# Improving a two-helix binder against the immunity protein Tai4

Target, the type VI secretion system amidase immunity protein Tai4 from Burkholderiales (possibly one domain of it): MTPNLSTPRGPRTCPAWAARLLLPLAGLAGVPAQANDFPTLERVLYVQECMREHPGSNFEMVSKCACAQEAIASEMRFEDYSAIHALFNANTIGGERGAYIRDNESLQVQIRRYREVQTRAKRACFVIR

Starting binder, a minibinder of 63 residues: SKKKRRMYRASLKYLVQLLKELRAELMKGKGSNPKARRRMARYIRFLARLVRKMMAEYKELNS

Folding the sequences together gives this model.
């Protein structure tokens, strides 16, 4: 049994000319496992909603809201986002369907965590203070 | 400033790419569901308007 010593000589180095094309950097040795898997429509929906909720100049708010969408996608797979986003919206519906969600502690924990992710992403991207 | 113009170009490139992708999805006849198609068309119109506004702002910034 031969222990194969060598880790692959993967390119751990970035040529200087490539720096403008590459994301920073060495600190992110992890695979892009958190690549943005949001469908295009959902990315557009997020930016539109973010800009509507946070008025400002088009230039600023497109940049900031796109940044926030990317930050959320780095923390959540689209499948998970989609499920909790639906709960978050339904939480505000009147009547028994909304009441069911409001009365469910497990769902409320998930909604609170979703709000925390949103707030963190928006602060990091200067959408909010 | 140069930084502001660069940010406009990057944002416009991003939005134009999204717009192209949504239009391609609509043209493929995606979703026989008429409600979903109307919703997608609304988002395409929103993006198109936003791109036009930002192109105008960028043009003024360069003049």
């Amino acid at each position: 049994m031969t222990p194969n010593l060598s880790t692959p000589r993967g390119p751990r180095t970035c040529p200087a000319w490539a720096a403008r094309l590459l994301l920073p950097l060495a600190g992110l040795a992890g695979v892009p496992a958190q690549a943005n898997d949001f469908p295009t429509l959902e990315r557009v929906l997020y930016v539109q909603e973010c800009m509507r909720e946070h008025p400002g100049s088009n230039f600023e708010m497109v940049s900031k809201c796109a940044c926030a969408q990317e930050a959320i996608a780095s923390e959540m797979r689209f499948e998970d986002y989609s499920a909790i986003h639906a709960l978050f919206n339904a939480n505000t519906i009147g009547g028994e369907r909304g009441a069911y969600i409001r009365d469910n502690e497990s769902l409320q924990v998930q909604i609170r965590r979703y709000r925390e992710v949103q707030t963190r992403a928006k602060r990091a991207c200067f959408v909010i203070r | 400033s140069k930084k502001k113009r660069r940010m406009y170009r990057a944002s416009l490139k991003y939005l134009v790419q999204l717009l192209k992708e949504l239009r391609a999805e609509l043209m493929k006849g995606k979703g026989s569901n008429p409600k979903a198609r109307r919703r997608m068309a609304r988002y395409i119109r929103f993006l198109a308007r936003l791109v036009r506004k930002m192109m105008a702002e960028y043009k003024e910034l360069n003049s």

No laboratory data stand behind this tutorial: its structures and its verdicts on binding were all computed, not measured. Whether any of these designs really binds is unknown.

## The site and the starting contacts

The binder met the target with two helices. In the starting model, helix 1 of the binder ran past a largely nonpolar strip of the target. Its Lys4, Met7 and Tyr8 lay against the target's Phe59, Ser11 hydrogen-bonded to Ser63, and Tyr14 and Leu15 touched Ala66 and Val62. Further along, Leu18, Glu21 and Leu22 gathered around the target's Thr40, Leu41 and Val44.

Helix 2 of the binder covered the other side. Tyr43, Phe46 and Leu47 met the target's Leu41, Val44, Leu45 and Gln48, while Leu50, Met54 and Glu57 reached Met51, Asn58, Phe59 and Val62.

Each candidate below was built on the current lead, and replaced it only if predicted to bind better. Before reading each verdict, try to guess it from the chemistry.

## The tail of helix 2 and the first turns of helix 1

The first candidate carried N62I, which replaced the polar Asn62, next to last in the binder, with the nonpolar Ile. This mutation was predicted to favor binding to the target strongly, and it became the current lead. The contacts do not explain the gain: neither Asn62 nor Ile62 had a steady contact with the target.

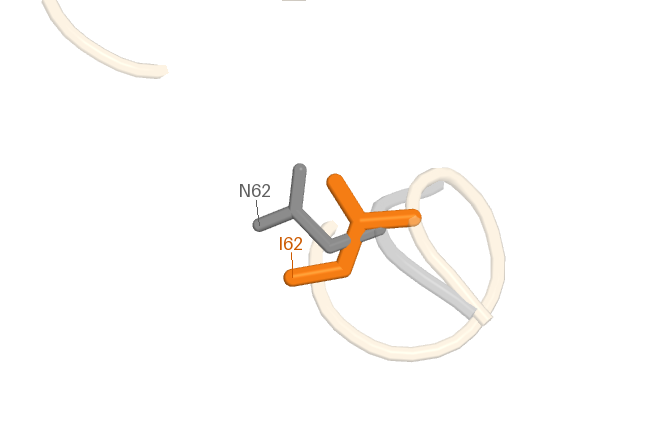
Close-up of N62I, with the old side chain in gray and the new one in orange; target residues are blue in these views, but none lies close enough to be drawn here. Only one of the repeated predictions is pictured each time, with dashes for its possible hydrogen bonds; the description keeps to bonds found in a majority of the models.

Next came M7Y, near the start of helix 1, exchanging a flexible Met for an aromatic Tyr. The interface after M7Y was predicted to be much less stable, so the lead stayed as it was. Met7 had only grazed the target's Phe59 and Ser63. With Tyr7 the model gave no placement that could be trusted, so its contacts cannot be read; perhaps the bulkier, stiffer ring fits poorly here.

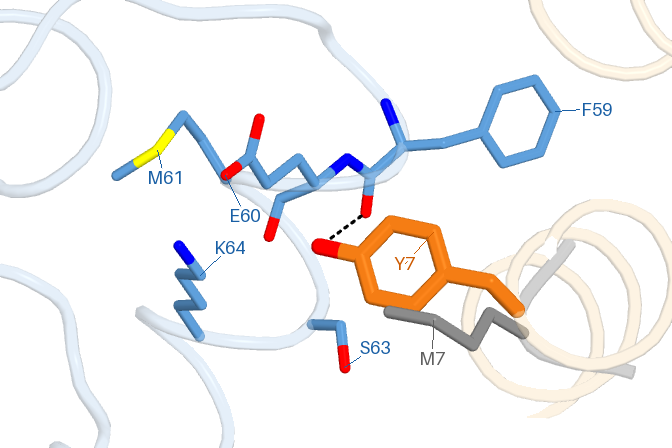
Close-up of M7Y near the target's Phe59, Glu60, Met61, Ser63 and Lys64.

The same position was then tried with M7Q, a polar side chain of similar length. When introduced into this binder, M7Q had almost no predicted effect on binding, and the lead was kept. Gln7 lay more firmly against the target's Phe59 than Met7 had. Elsewhere, the binder's Ser11 lost its hydrogen bond to the backbone of Phe59 and its contact with Val62, and the binder's Glu25 lost its hydrogen bond to Thr40. The gain and the losses may roughly cancel.

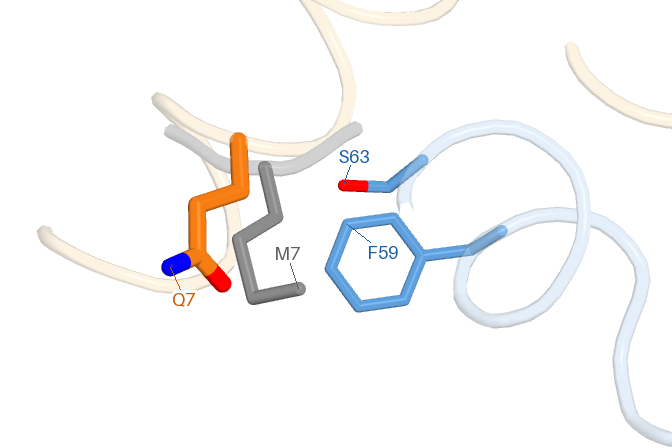
Close-up of M7Q beside the target's Phe59 and Ser63.

One residue along, Y8N replaced an aromatic side chain with a small polar one. With Y8N included, the binder was expected to track the lead closely, without displacing it. Asn8 still touched the target's Phe59, as Tyr8 had. The binder's Arg39 gained a salt bridge with the target's Glu42, and its Tyr58 gained contact with Phe59, while Ser11 lost its hydrogen bond to the backbone of Phe59. Keeping the Phe59 contact may be why so large a change in chemistry cost so little.

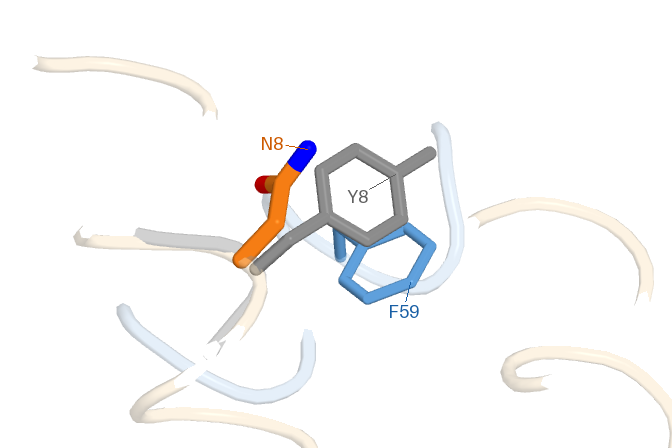
Close-up of Y8N facing the target's Phe59.

Y8V put a compact nonpolar side chain at the same place. The binder with Y8V was predicted to match the lead, which remained unchanged. Val8 also kept the contact with the target's Phe59. Farther off, the binder's Leu18 no longer touched Thr40, and its Met54 no longer touched Val62. As with Asn8, the surviving contact with Phe59 is a plausible reason for the small effect.

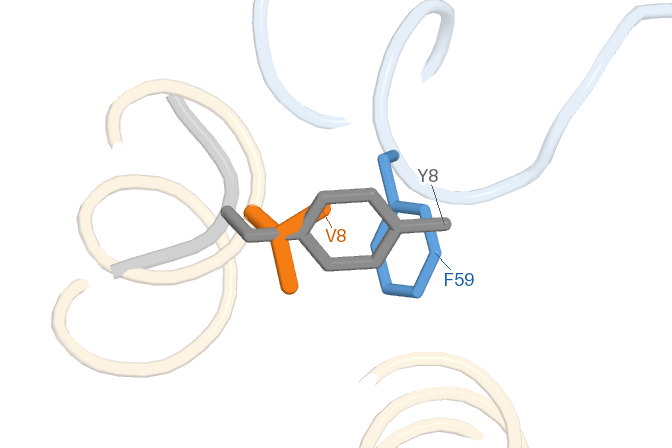
Close-up of Y8V facing the target's Phe59.

## The middle of helix 1

Y14F, halfway along helix 1, removed only the hydroxyl group of Tyr14 and left the aromatic ring. This mutation was predicted to disfavor binding strongly, and the lead stood. Tyr14 had rested against the target's Val47 and Ala66, but Phe14 came without a reliable placement. The known contacts do not explain the loss, since both partners are nonpolar and Phe would seem to suit them.

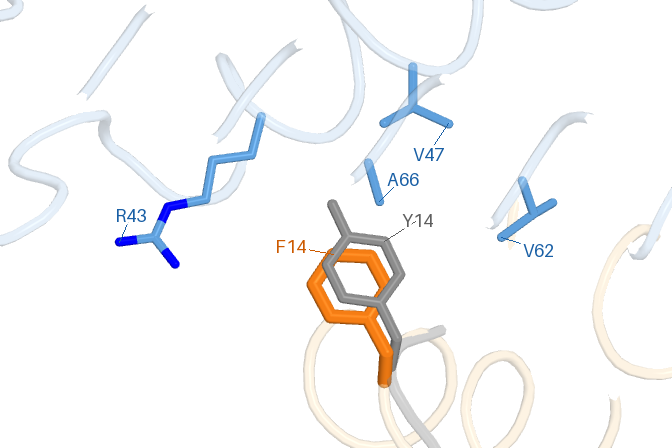
Close-up of Y14F, laid onto the earlier design's pose, near the target's Arg43, Val47, Val62 and Ala66.

L22I + E25H changed two neighbors on helix 1, one to a differently branched nonpolar residue and the other from an acid to His. The resulting interface was predicted to be much less stable, and the pair was dropped. Before, Leu22 had lain against the target's Thr40, Leu41 and Val44, and Glu25 had hydrogen-bonded to Thr40. Neither new side chain could be placed with confidence. Because the mutations came together, the loss cannot be assigned to either one.

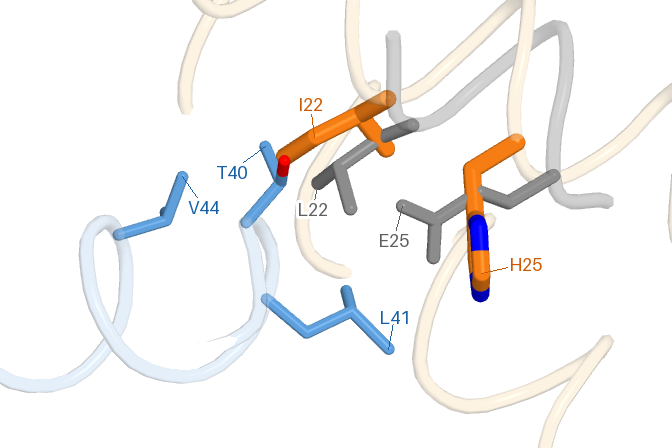
Close-up of L22I + E25H near the target's Thr40, Leu41 and Val44.

L22E then changed Leu22 alone, to a negatively charged residue. When introduced into this binder, L22E was predicted to impair binding badly, leaving the lead in place. Leu22 had been held among the target's Thr40, Leu41 and Val44, and no trustworthy position emerged for Glu22. A likely reason is that a charge is poorly matched to nonpolar Leu41 and Val44.

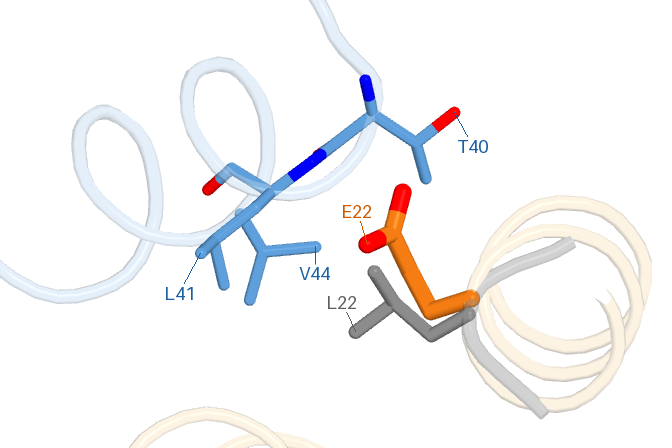
Close-up of L22E, laid onto the earlier design's pose, near the target's Thr40, Leu41 and Val44.

## The far half of helix 2

M54I, on helix 2, swapped one nonpolar side chain for a shorter, branched one. With M54I included, the binder was predicted to outbind the lead by a plain margin, and it took over that role. Ile54 kept Met54's contacts with the target's Asn58 and Phe59 but gave up Val62, which the binder's Leu50 now touched instead. Met7 also gained contact with Glu60, while Leu18 lost Thr40. The shorter side chain may have left room for Leu50 to reach Val62.

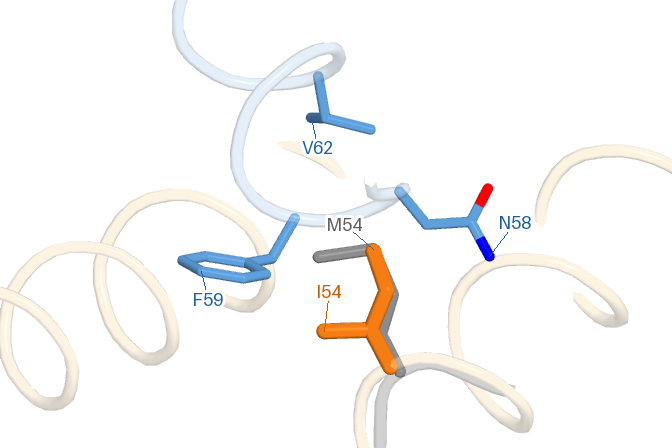
Close-up of M54I near the target's Asn58, Phe59 and Val62.

Y8F + F46Y moved a hydroxyl group off one ring on helix 1 and added one to another ring on helix 2. The binder with both mutations was predicted to outbind the lead plainly, and the pair was carried forward. Phe8 kept its place against the target's Phe59, and Tyr46 stayed on Val44 and Gln48. The binder's Lys4 gained a salt bridge with Glu60, Ser11 a hydrogen bond to the backbone of Ser63, and Lys53 a contact with Asn58. Tyr14 lost Val62, Tyr43 lost Gln48 and Leu50 lost Asn58. The new polar contacts may have helped, but the two mutations cannot be credited separately.

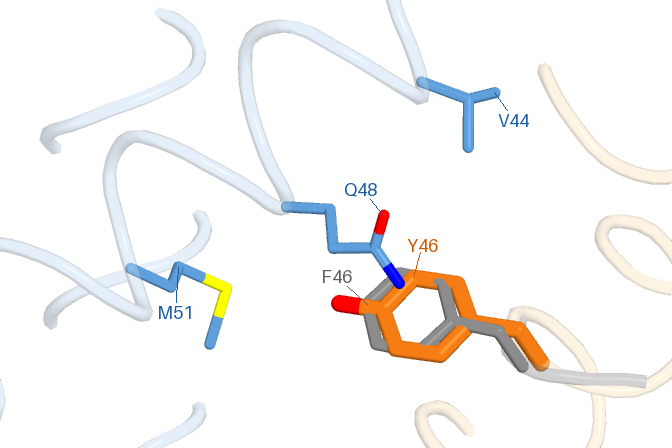
Close-up of F46Y near the target's Val44, Gln48 and Met51.

E57W, late in helix 2, replaced an acid with a large aromatic residue. This mutation was predicted to disfavor binding, and the lead was retained. The binder's Glu57 had hydrogen-bonded to the target's Ser57 and to the backbone of Asn58 and Phe59. Trp57 still touched Ser57 and Phe59 but made none of those bonds, and the binder's Lys53 lost Asn58. The lost hydrogen bonds are the likeliest cause.

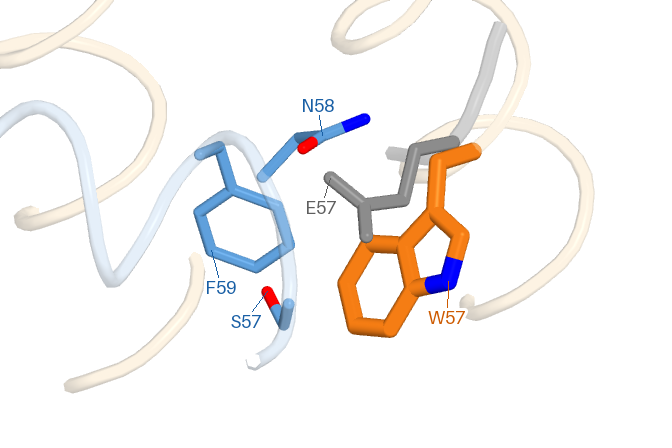
Close-up of E57W near the target's Ser57, Asn58 and Phe59.

## Both helices around Thr40, Val44 and Ala66

E21K reversed the charge of a residue on helix 1. The interface after E21K was predicted to be about as stable as before, so nothing was carried forward. Glu21 had both touched and hydrogen-bonded to the target's Thr40; Lys21 kept only the touch and sat near Arg43, which has the same charge. The binder's Leu18 gained contact with Arg43, which may have offset part of that cost.

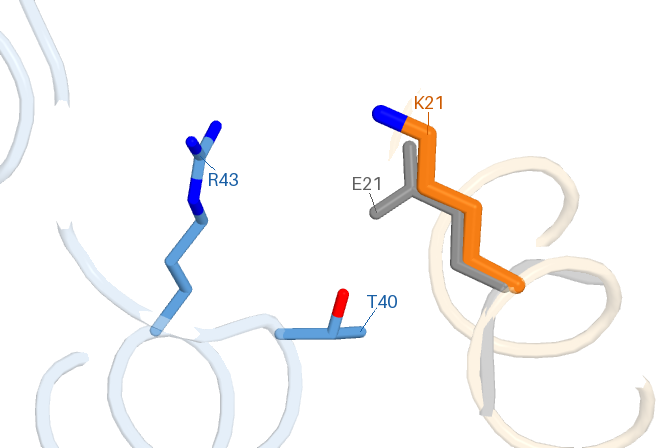
Close-up of E21K near the target's Thr40 and Arg43.

L18Y + Y46N enlarged a side chain on helix 1 and shrank one on helix 2. When introduced into this binder, the pair had little predicted effect on binding, and the lead did not change. Tyr18 reached the target's Thr40, Arg43, Val44 and Val47, where Leu18 had met only Val44. Asn46, however, lost Val44 and merely brushed Gln48. Among the other changes, the binder's Glu57 gained a hydrogen bond to Asn58 while Glu25 lost its own to Thr40. The larger residue may have made up for the smaller one, though neither was tested alone.

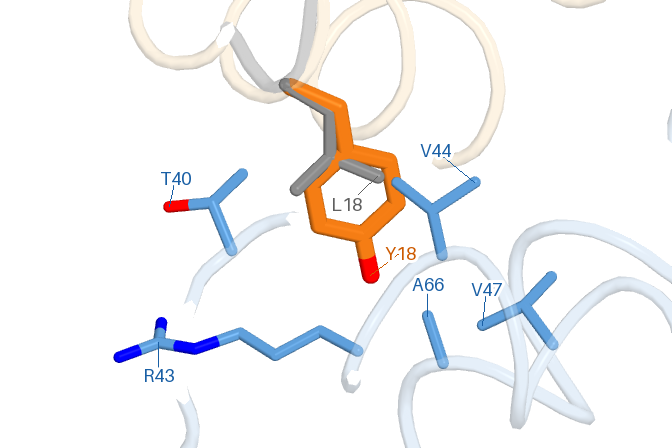
Close-up of L18Y near the target's Thr40, Arg43, Val44, Val47 and Ala66.

Y14V + E57L removed an aromatic residue from helix 1 and an acid from helix 2. With both included, the binder was predicted to underperform the lead, which was kept. Val14 touched the target's Val62 and Ala66 rather than Val47 and Ala66. Leu57 held no steady contact, so all the hydrogen bonds of Glu57 were gone. The salt bridge from the binder's Lys4 to Glu60 disappeared as well. Losing polar contacts probably hurt, but the share of each mutation is unknown.

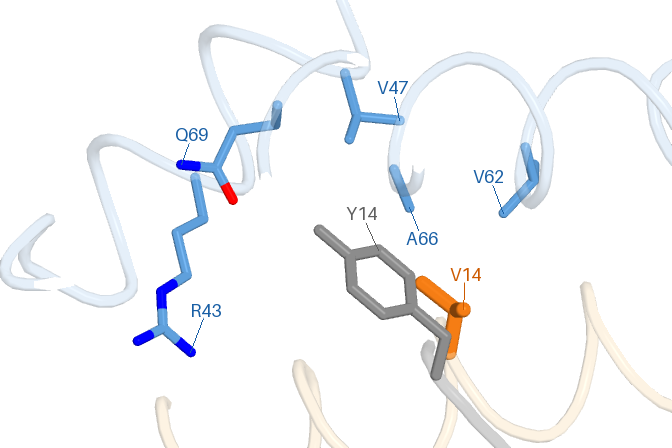
Close-up of Y14V near the target's Arg43, Val47, Val62, Ala66 and Gln69.

E25K exchanged an acid for a base toward the end of helix 1. The binder with E25K was predicted to match the lead, which stayed in place. Glu25 had hydrogen-bonded to the target's Thr40, whereas Lys25 only skimmed it. That single bond seems to count for little.

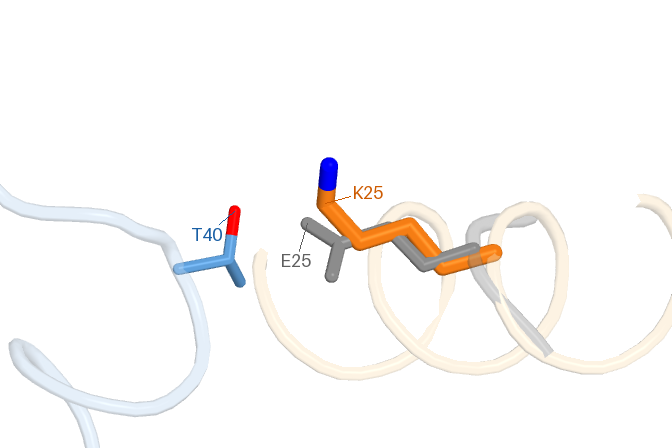
Close-up of E25K near the target's Thr40.

Y14L + Y43V replaced two Tyr residues, one on each helix, with smaller nonpolar ones. Together they were predicted to have a neutral influence on binding, so the lead stood. Leu14 made only light contact with the target's Val62 and Ala66. Val43 kept Leu41 and Val44 but lost Leu45. The nonpolar contacts that remained may have been enough.

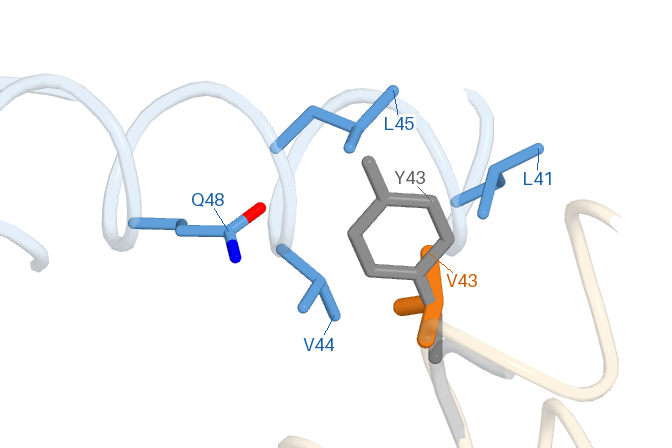
Close-up of Y43V near the target's Leu41, Val44, Leu45 and Gln48.

## The final design

The last lead carried N62I, M54I and Y8F + F46Y, and was predicted to bind far better than the starting binder: SKKKRRMFRASLKYLVQLLKELRAELMKGKGSNPKARRRMARYIRYLARLVRKIMAEYKELIS

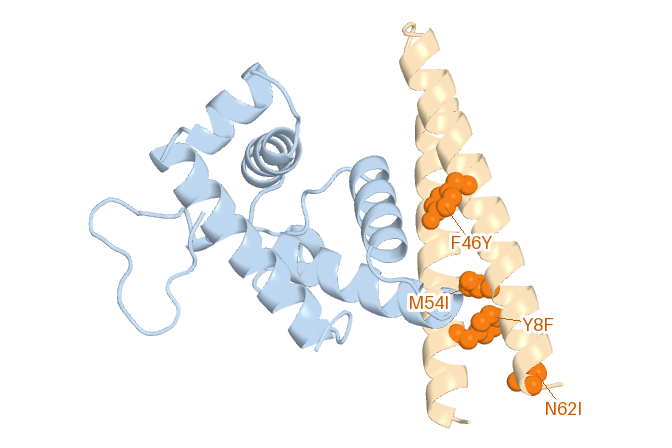
The whole final complex, with the target in pale blue, the binder in pale orange and the side chains that differ from the start as orange spheres.

## What this target wants from a binder

The predictions favor a nonpolar core with polar contacts at its edges. On helix 1, Leu22 sits against the target's Thr40 and Leu41, and a charge there was predicted to be very costly. Position 18 meets Val44 and may accept Leu or Tyr, though Tyr was tried only alongside another mutation. Leu15, Leu47 and Leu50 also cover nonpolar target residues, but were never varied.

Around the target's Phe59, position 8 appears tolerant: Asn and Val matched Tyr, and Phe was part of a better pair. Position 7 accepted Met or Gln, but Tyr is best avoided. At position 54, the predictions favor Ile over Met.

Position 57 is best kept as Glu, whose hydrogen bonds reach the target's Ser57 and the backbone beside it. Trp was predicted to be worse there, as was Leu in a pair. Glu21 and Glu25 both bond to Thr40, yet Lys replaced either one at little predicted cost.

Some questions stay open. At position 14, Phe looked very poor, while Leu, paired with Y43V, looked harmless, so no simple rule about the hydroxyl group holds. At position 46, Tyr belonged to a favorable pair, but its own share is unknown. Ile62 brought a large predicted gain without touching the target, a reminder that a list of contacts does not capture everything the predictions respond to.